# Designing a nanobody against BRISC and BRCA1-A complex member 2

The target is the vertebrate protein BRISC and BRCA1-A complex member 2, possibly just one domain of it. Its binding site combines loops, including a proline-rich, aromatic stretch, with a helical surface bearing charged and aromatic side chains.

Target sequence: LCVCVREQVQYITQGYQKRREYIAAFLSHFGESIAEYDAEGFTKISLLLEGLEFFFMVHIVELPLYFPRDQPTFTFQSVYQYGSTGQPFVQVQKSYPYSPRWDGNEMAKRARVYFEEFSPQFREAAVANGKP

Starting nanobody, 124 residues: QVQLVESGGGLVQAGDSLRVSCAGSGFNFRFLAMGWFRQAPGKEREFVASIEWLGDTNYADSVRGRFTISRDNAESMMYLQMNSLKPEDTAVYYCAASSRVDLEELIGSPELYWGQGTQVTVSS

All structures and binding outcomes here are computed, not measured. Numbering runs sequentially along each chain, without an antibody scheme. The nanobody binds through loops CDR1, CDR2 and CDR3, and each step modifies the best design so far.

## Step 1: Ala33Ser + Trp53Asp + Asp102Tyr

In CDR1, Ala33 has no steady contact. CDR2's Trp53 rests against target Pro97, Val113, Tyr114 and Glu117, while CDR3's Asp102 bonds with target Ser99 and Arg101. What happens when an aromatic and an acid trade places?

Result: Predicted affinity rises, and all three replacements are kept. Asp53 touches target Pro97 and takes over a salt bridge to target Arg110 from binder Glu52. Tyr102 lies against target Ser99 and hydrogen-bonds to target Trp102, while Ser33 makes no steady contact. The acid and the ring plausibly suit their new neighbors, though their contributions cannot be separated.

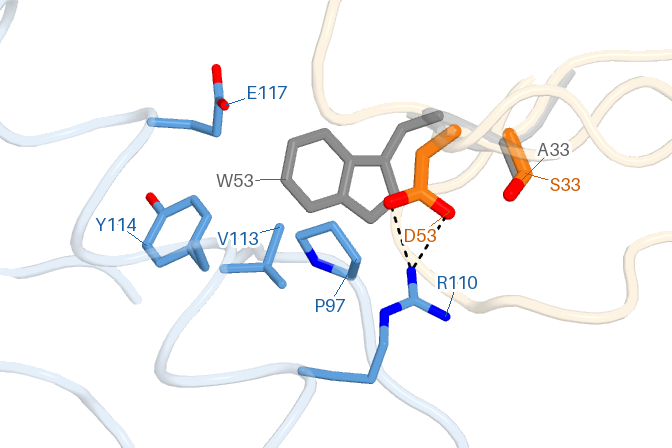
Trp53Asp and Ala33Ser, with old side chains gray, new ones orange, and target Pro97, Arg110, Val113, Tyr114 and Glu117 blue. These views use one predicted model apiece and draw its polar contacts as dashes; a bond that most other predictions lack is treated as absent in the text.

## Step 2: Phe27Tyr + Ser99Thr

CDR1's Phe27 lacks a steady partner. Binder Ser99, in CDR3, touches target Ser95 and Tyr96, hydrogen-bonds to Ser95, and pairs backbones with Tyr98. Do an added hydroxyl and methyl matter?

Result: The pair is computed to be favorable and carries forward. Tyr27 meets target Ser95 and hydrogen-bonds to its backbone, which may help. Thr99 keeps the packing and backbone pairing but drops the bond to Ser95.

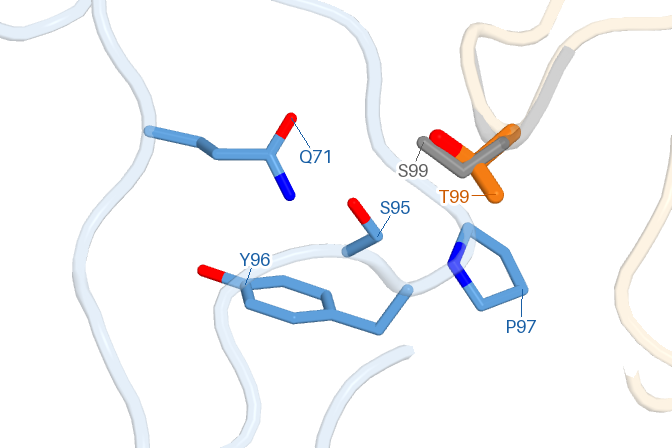
Ser99Thr beside target Gln71, Ser95, Tyr96 and Pro97.

## Step 3: Thr99Val + Tyr102Asp

Binder Thr99 sits against target Ser95 and Tyr96. Binder Tyr102 covers target Ser99, Arg101 and Trp102. How does the design respond to a nonpolar 99 and an acidic 102?

Result: Predicted affinity falls steeply, and no reliable pose emerges. Valine resembles threonine in shape but lacks its hydroxyl, and aspartate lacks tyrosine's ring. Either loss could be responsible.

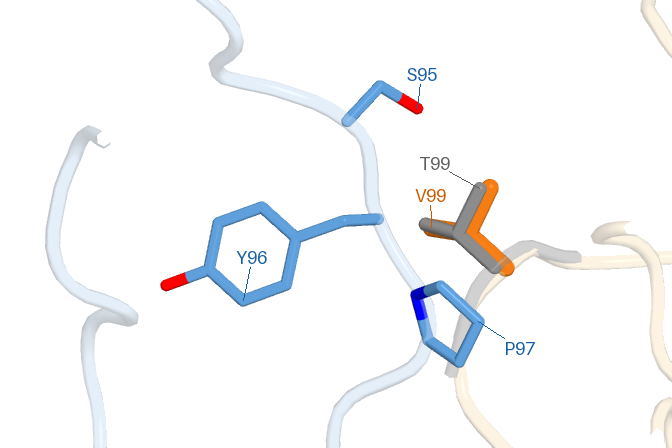
Thr99Val near target Ser95, Tyr96 and Pro97.

## Step 4: Phe31Met + Val101His

CDR1's Phe31 nestles among target Pro97, Tyr114, Glu117 and Phe118. CDR3's Val101 touches target Trp102 and pairs backbones with Tyr98. Can a flexible chain and a polar ring fill these places?

Result: The change is computed to be strongly unfavorable. Met31 misses target Phe118. His101 keeps its contacts and adds target Ser99, but binder Arg100 releases target Gln71 and Pro100, and binder Tyr102 loses its hydrogen bond. The bulkier histidine may disturb CDR3.

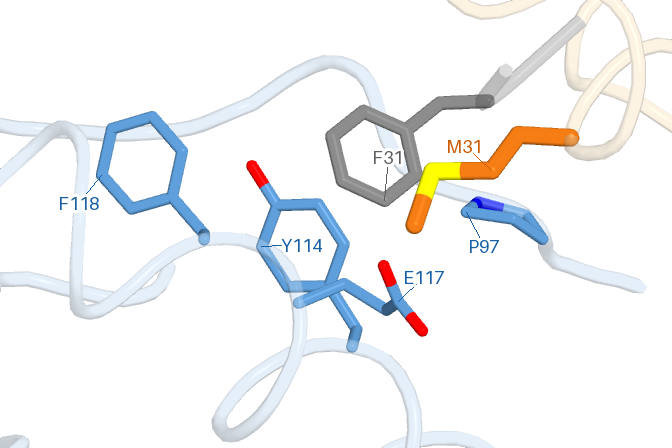
Phe31Met among target Pro97, Tyr114, Glu117 and Phe118.

## Step 5: Tyr27Phe + Tyr102Asp

Binder Tyr27 bonds to the backbone of target Ser95, and binder Tyr102 bonds to target Trp102. What follows if both return to their starting identities?

Result: Predicted affinity drops sharply. Phe27 has no steady contact, and Asp102 only grazes target residues 98 to 101, without its original salt bridge. Binder Arg100 also loses its bonds to target Arg69 and Gln71, and binder Phe31 leaves target Phe118. The losses suggest a general loosening of the interface.

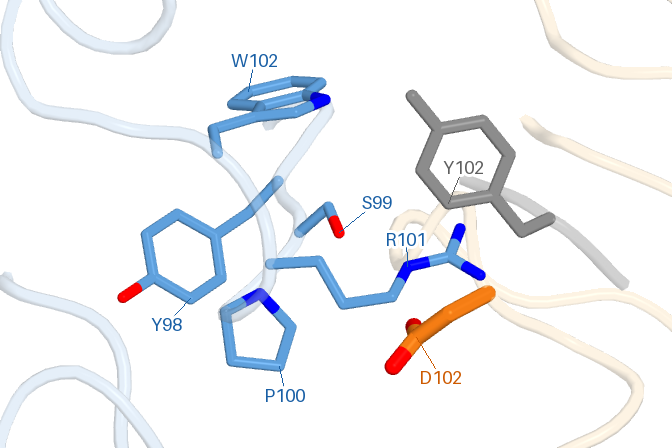
Tyr102Asp beside target Tyr98, Ser99, Pro100, Arg101 and Trp102.

## Step 6: Asn28Gln + Val101Phe

CDR1's Asn28 hydrogen-bonds to target Gln121, and binder Val101 leans on target Trp102. What does extra size do at each?

Result: The replacements are computed to be highly unfavorable, leaving the pose uncertain. Phenylalanine may crowd the spot where the backbones pair, or the longer amide may misalign with target Gln121.

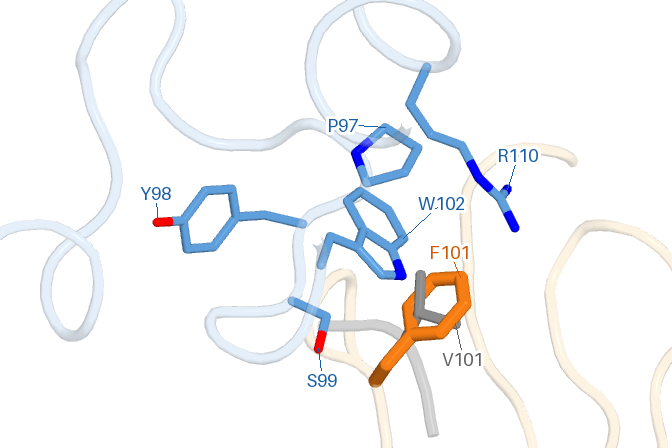
Val101Phe near target Pro97, Tyr98, Ser99, Trp102 and Arg110.

## Step 7: Asn28Gln + Leu54Phe + Tyr102Gln

Binder Asn28 holds target Gln121, CDR2's Leu54 lies along target Arg110, and binder Tyr102 meets target Trp102. How do two glutamines and a new ring fare?

Result: Predicted affinity falls a long way, with no dependable structure to inspect. Glutamine can hydrogen-bond but lacks tyrosine's flat surface. With all three loops altered, that is only one possible cause.

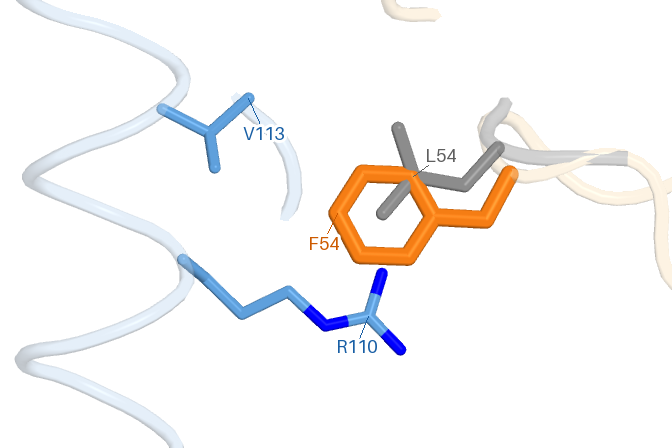
Leu54Phe beside target Arg110 and Val113.

## Step 8: Thr99Met + Tyr102Lys

Binder Thr99 contacts target Ser95 and Tyr96, while binder Tyr102 touches target Ser99, Arg101 and Trp102. Do long, flexible side chains suit this loop?

Result: This pair is computed to be very unfavorable, and the complex cannot be placed with confidence. Lysine would put positive charge near target Arg101, and methionine may be too long for position 99.

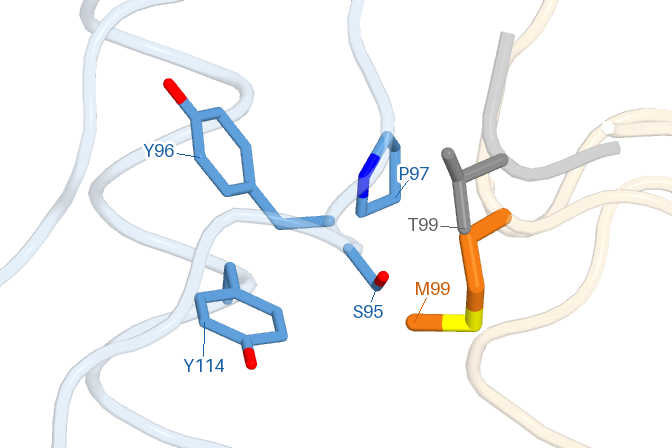
Thr99Met near target Ser95, Tyr96, Pro97 and Tyr114.

## Step 9: Asn28Leu + Arg30Lys + Val101Asp

Binder Asn28 bonds to target Gln121, CDR1's Arg30 forms a salt bridge with target Glu117, and binder Val101 touches target Trp102. What comes of rearranging polarity and charge?

Result: Predicted affinity plunges, and no trustworthy pose remains. Leucine cannot make asparagine's side-chain hydrogen bond, and aspartate would bring charge to a nonpolar contact. Lysine preserves the charge at 30, making it the least likely culprit.

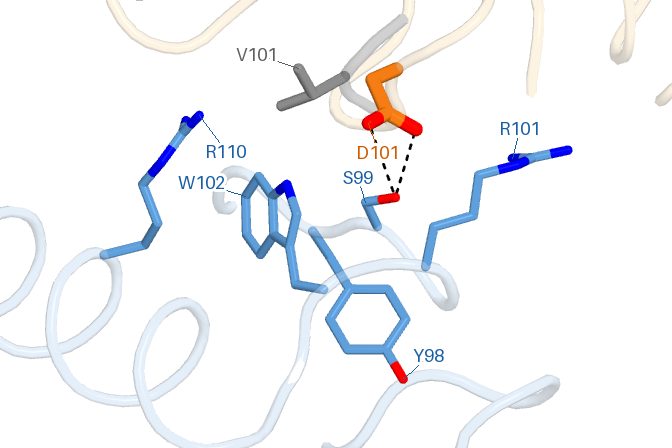
Val101Asp near target Tyr98, Ser99, Arg101, Trp102 and Arg110.

## Step 10: Tyr27Met + Thr99Ser

Binder Tyr27 and Thr99 both touch target Ser95, the tyrosine also bonding to its backbone. How much rides on these two side chains?

Result: Predicted affinity is essentially unchanged, so the best design so far stays. Met27 has no steady contact, while binder Ser99 preserves the packing and backbone pairing. Tyrosine's bond thus seems dispensable, and the contacts do not explain why this pair matches the gain of step 2.

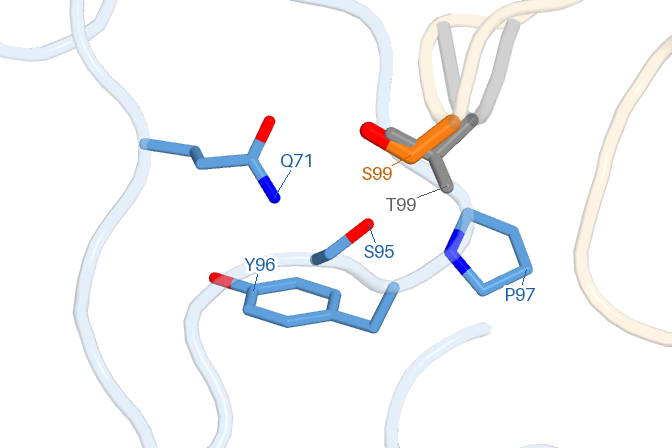
Thr99Ser beside target Gln71, Ser95, Tyr96 and Pro97.

## Step 11: Tyr27Trp + Phe31Tyr

Binder Tyr27 reaches target Ser95, and binder Phe31 sits among target Pro97, Tyr114, Glu117 and Phe118. Does enlarging both aromatics make a difference?

Result: The change is computed to be unfavorable. Trp27 finds no steady partner, and Tyr31 retains only target Pro97 and Tyr114. Since step 10 tolerated losing the contact at 27, a poor fit of the hydroxyl at 31 is the likelier cause.

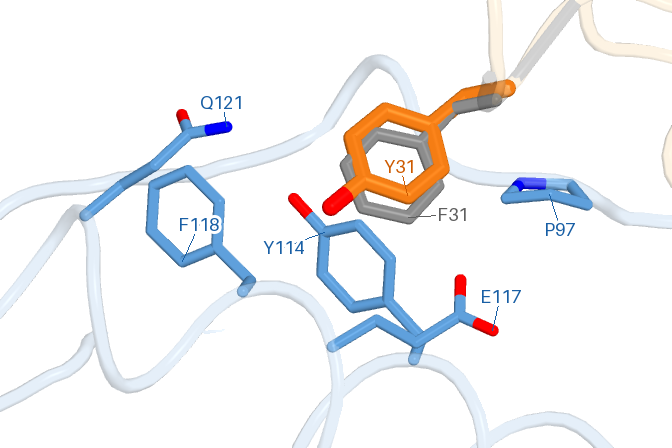
Phe31Tyr among target Pro97, Tyr114, Glu117, Phe118 and Gln121.

## Step 12: Asn28His + Leu54Gln + Tyr102Met

Binder Asn28, Leu54 and Tyr102 engage target Gln121, Arg110 and Trp102, respectively. Can histidine, glutamine and methionine take on those jobs?

Result: Predicted affinity falls heavily, without a credible pose. Methionine offers neither ring nor hydroxyl at 102, although altered geometry at 28 or added polarity at 54 could also contribute.

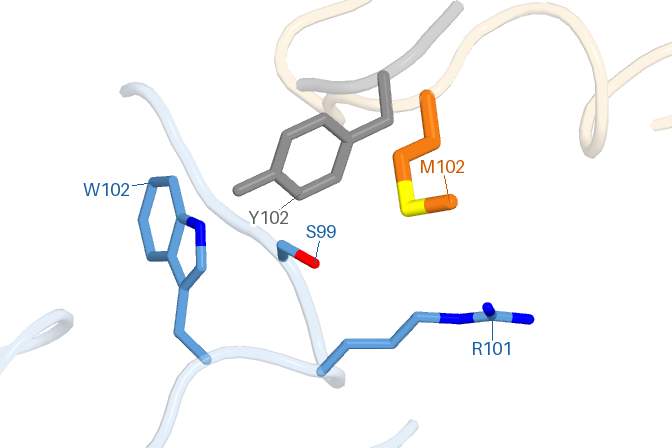
Tyr102Met beside target Ser99, Arg101 and Trp102.

## Step 13: Val101Ala + Tyr102Asp

Binder Val101 and Tyr102 both rest on target Trp102. What happens when both shrink and one gains a charge?

Result: The pair is computed to be strongly unfavorable. Ala101 keeps only its backbone pairing, and Asp102 touches only target Pro100. Binder Glu104 gains a salt bridge to target Arg101, but binder Arg100 and Phe31 lose contacts. The new bridge apparently cannot offset the lost packing, notably on target Trp102.

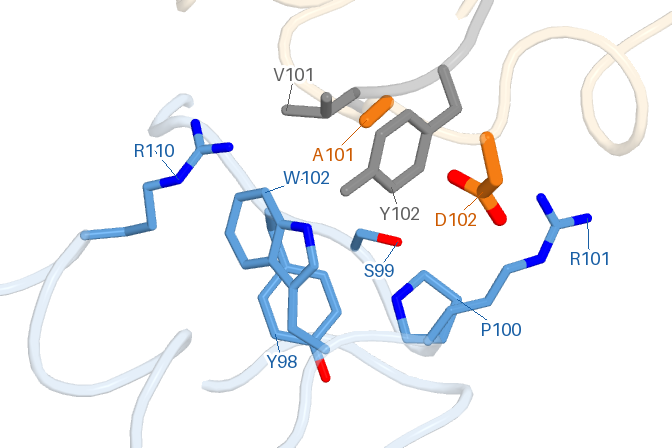
Val101Ala and Tyr102Asp near target Tyr98, Ser99, Pro100, Arg101 and Trp102.

## Step 14: Arg30Lys + Glu105Asp

Binder Arg30 forms a salt bridge with target Glu117, and CDR3's Glu105 forms another with target Arg101. Does side-chain shape matter when charge stays the same?

Result: Predicted affinity rises, and both replacements join the best design so far. Both salt bridges persist. Binder Val101 gains packing on target Tyr98, while binder Arg100 leaves target Pro100. The shorter side chains may let the loops settle better, though the contacts offer little explanation.

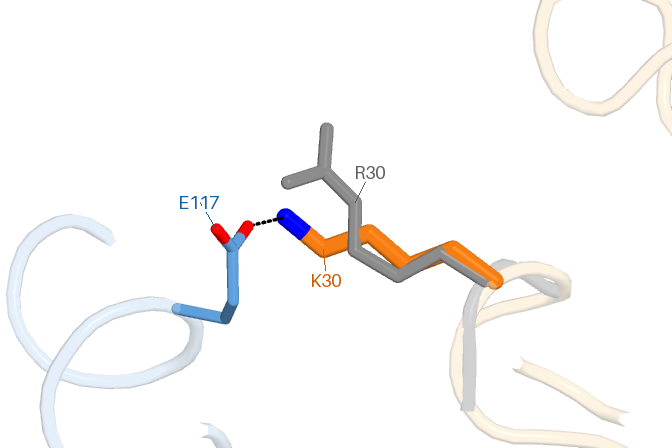
Arg30Lys beside target Glu117.

## Step 15: Phe31Tyr + Leu54Glu

Binder Phe31 touches target Pro97, Tyr114, Glu117 and Phe118, and binder Leu54 lies against target Arg110. What do a hydroxyl and an acid bring?

Result: The combination is computed to be markedly unfavorable. Glu54 keeps the packing and forms a salt bridge with target Arg110. However, Tyr31 again loses target Glu117 and Phe118, and binder Asn28 releases target Gln121. CDR1 may be displaced, and Glu54 may also clash electrostatically with neighboring Asp53.

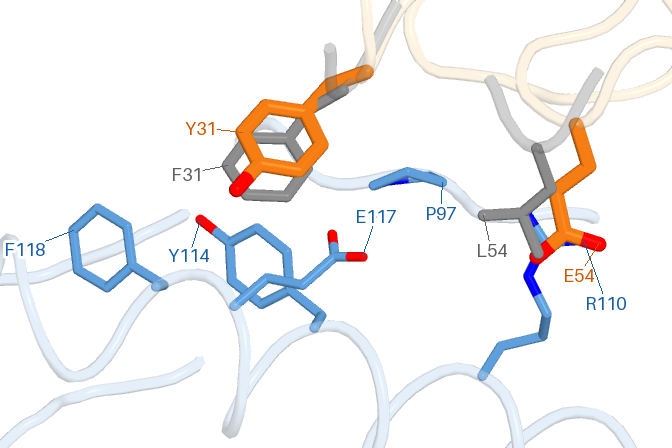
Phe31Tyr and Leu54Glu with target Pro97, Arg110, Tyr114, Glu117 and Phe118.

## Step 16: Asp53Glu + Thr99Ile + Tyr102Met

Binder Asp53 bridges to target Arg110, binder Thr99 contacts target Ser95 and Tyr96, and binder Tyr102 bonds to target Trp102. How do a longer acid and two nonpolar chains perform?

Result: Predicted affinity declines steeply, and the pose is unresolved. Glutamate retains the charge, so suspicion falls more on the hydroxyl lost at 99 and the ring lost at 102.

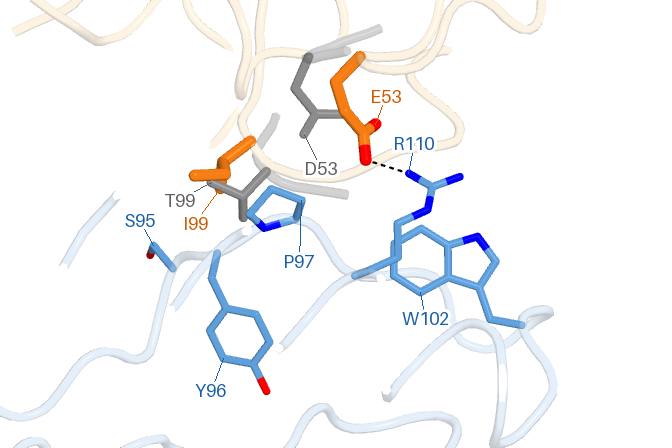
Thr99Ile and Asp53Glu near target Ser95, Tyr96, Pro97, Trp102 and Arg110.

## Step 17: Thr99Lys + Arg100Lys

Binder Thr99 lies against target Ser95 and Tyr96. CDR3's Arg100 rests on target Tyr98 and hydrogen-bonds to Gln71 and the backbone of Arg69. Can lysines serve at both?

Result: They are computed to be severely unfavorable, yielding no reliable pose. Lysine may be too long at 99, and at 100 it lacks arginine's flat group with several hydrogen-bond donors.

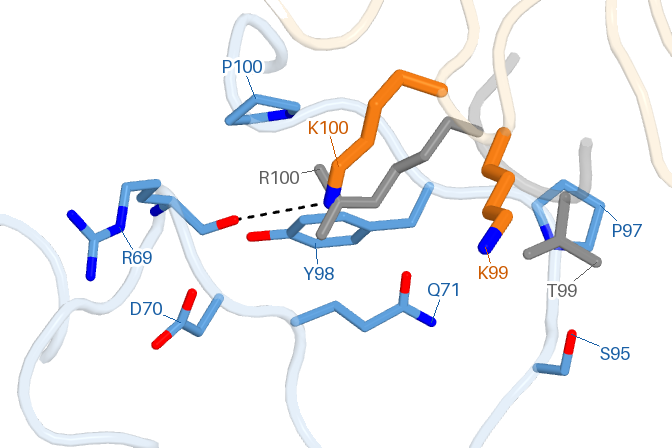
Arg100Lys and Thr99Lys near target Arg69, Gln71, Ser95 and Tyr98.

## The final design

The best design overall comes from step 14 and carries Phe27Tyr + Arg30Lys + Ala33Ser + Trp53Asp + Ser99Thr + Asp102Tyr + Glu105Asp. Its predicted affinity is far above the starting design's, and its interface is modelled with confidence.

Final sequence: QVQLVESGGGLVQAGDSLRVSCAGSGYNFKFLSMGWFRQAPGKEREFVASIEDLGDTNYADSVRGRFTISRDNAESMMYLQMNSLKPEDTAVYYCAASTRVYLEDLIGSPELYWGQGTQVTVSS

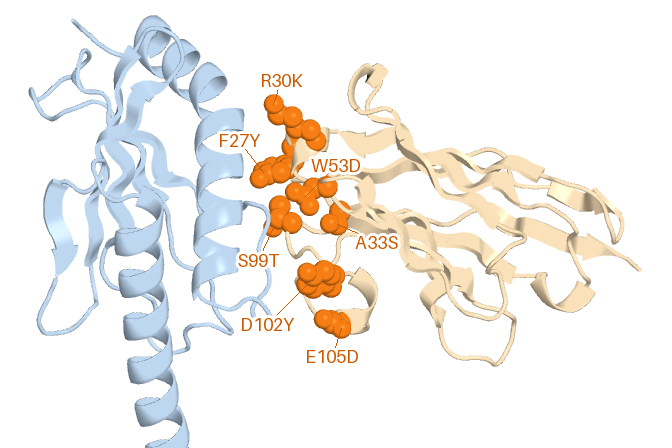
The final complex, with target pale blue, binder pale orange, and side chains that differ from the start as orange spheres.

## What this target wants from a binder

The predictions favor a CDR3 that pairs backbones with target Tyr98. They prefer a small hydroxyl-bearing residue at binder position 99, arginine at 100 to reach target Arg69 and Gln71, and compact valine at 101 with tyrosine at 102 to cover target Trp102.

Against the helical surface, they favor binder Phe31 beside target Tyr114 and Phe118, Asn28 for target Gln121, and Leu54 along target Arg110. Charges are best matched, with binder Lys30 facing target Glu117, Asp53 facing Arg110, and Asp105 facing Arg101. Position 27 appears more forgiving.

The predictions argue against nonpolar or long side chains at binder position 99, tyrosine or methionine at 31, replacing Asn28, Val101 or Tyr102, and giving up packing for an extra salt bridge. Because replacements always came in groups, these preferences are inferred from recurring patterns, not isolated effects.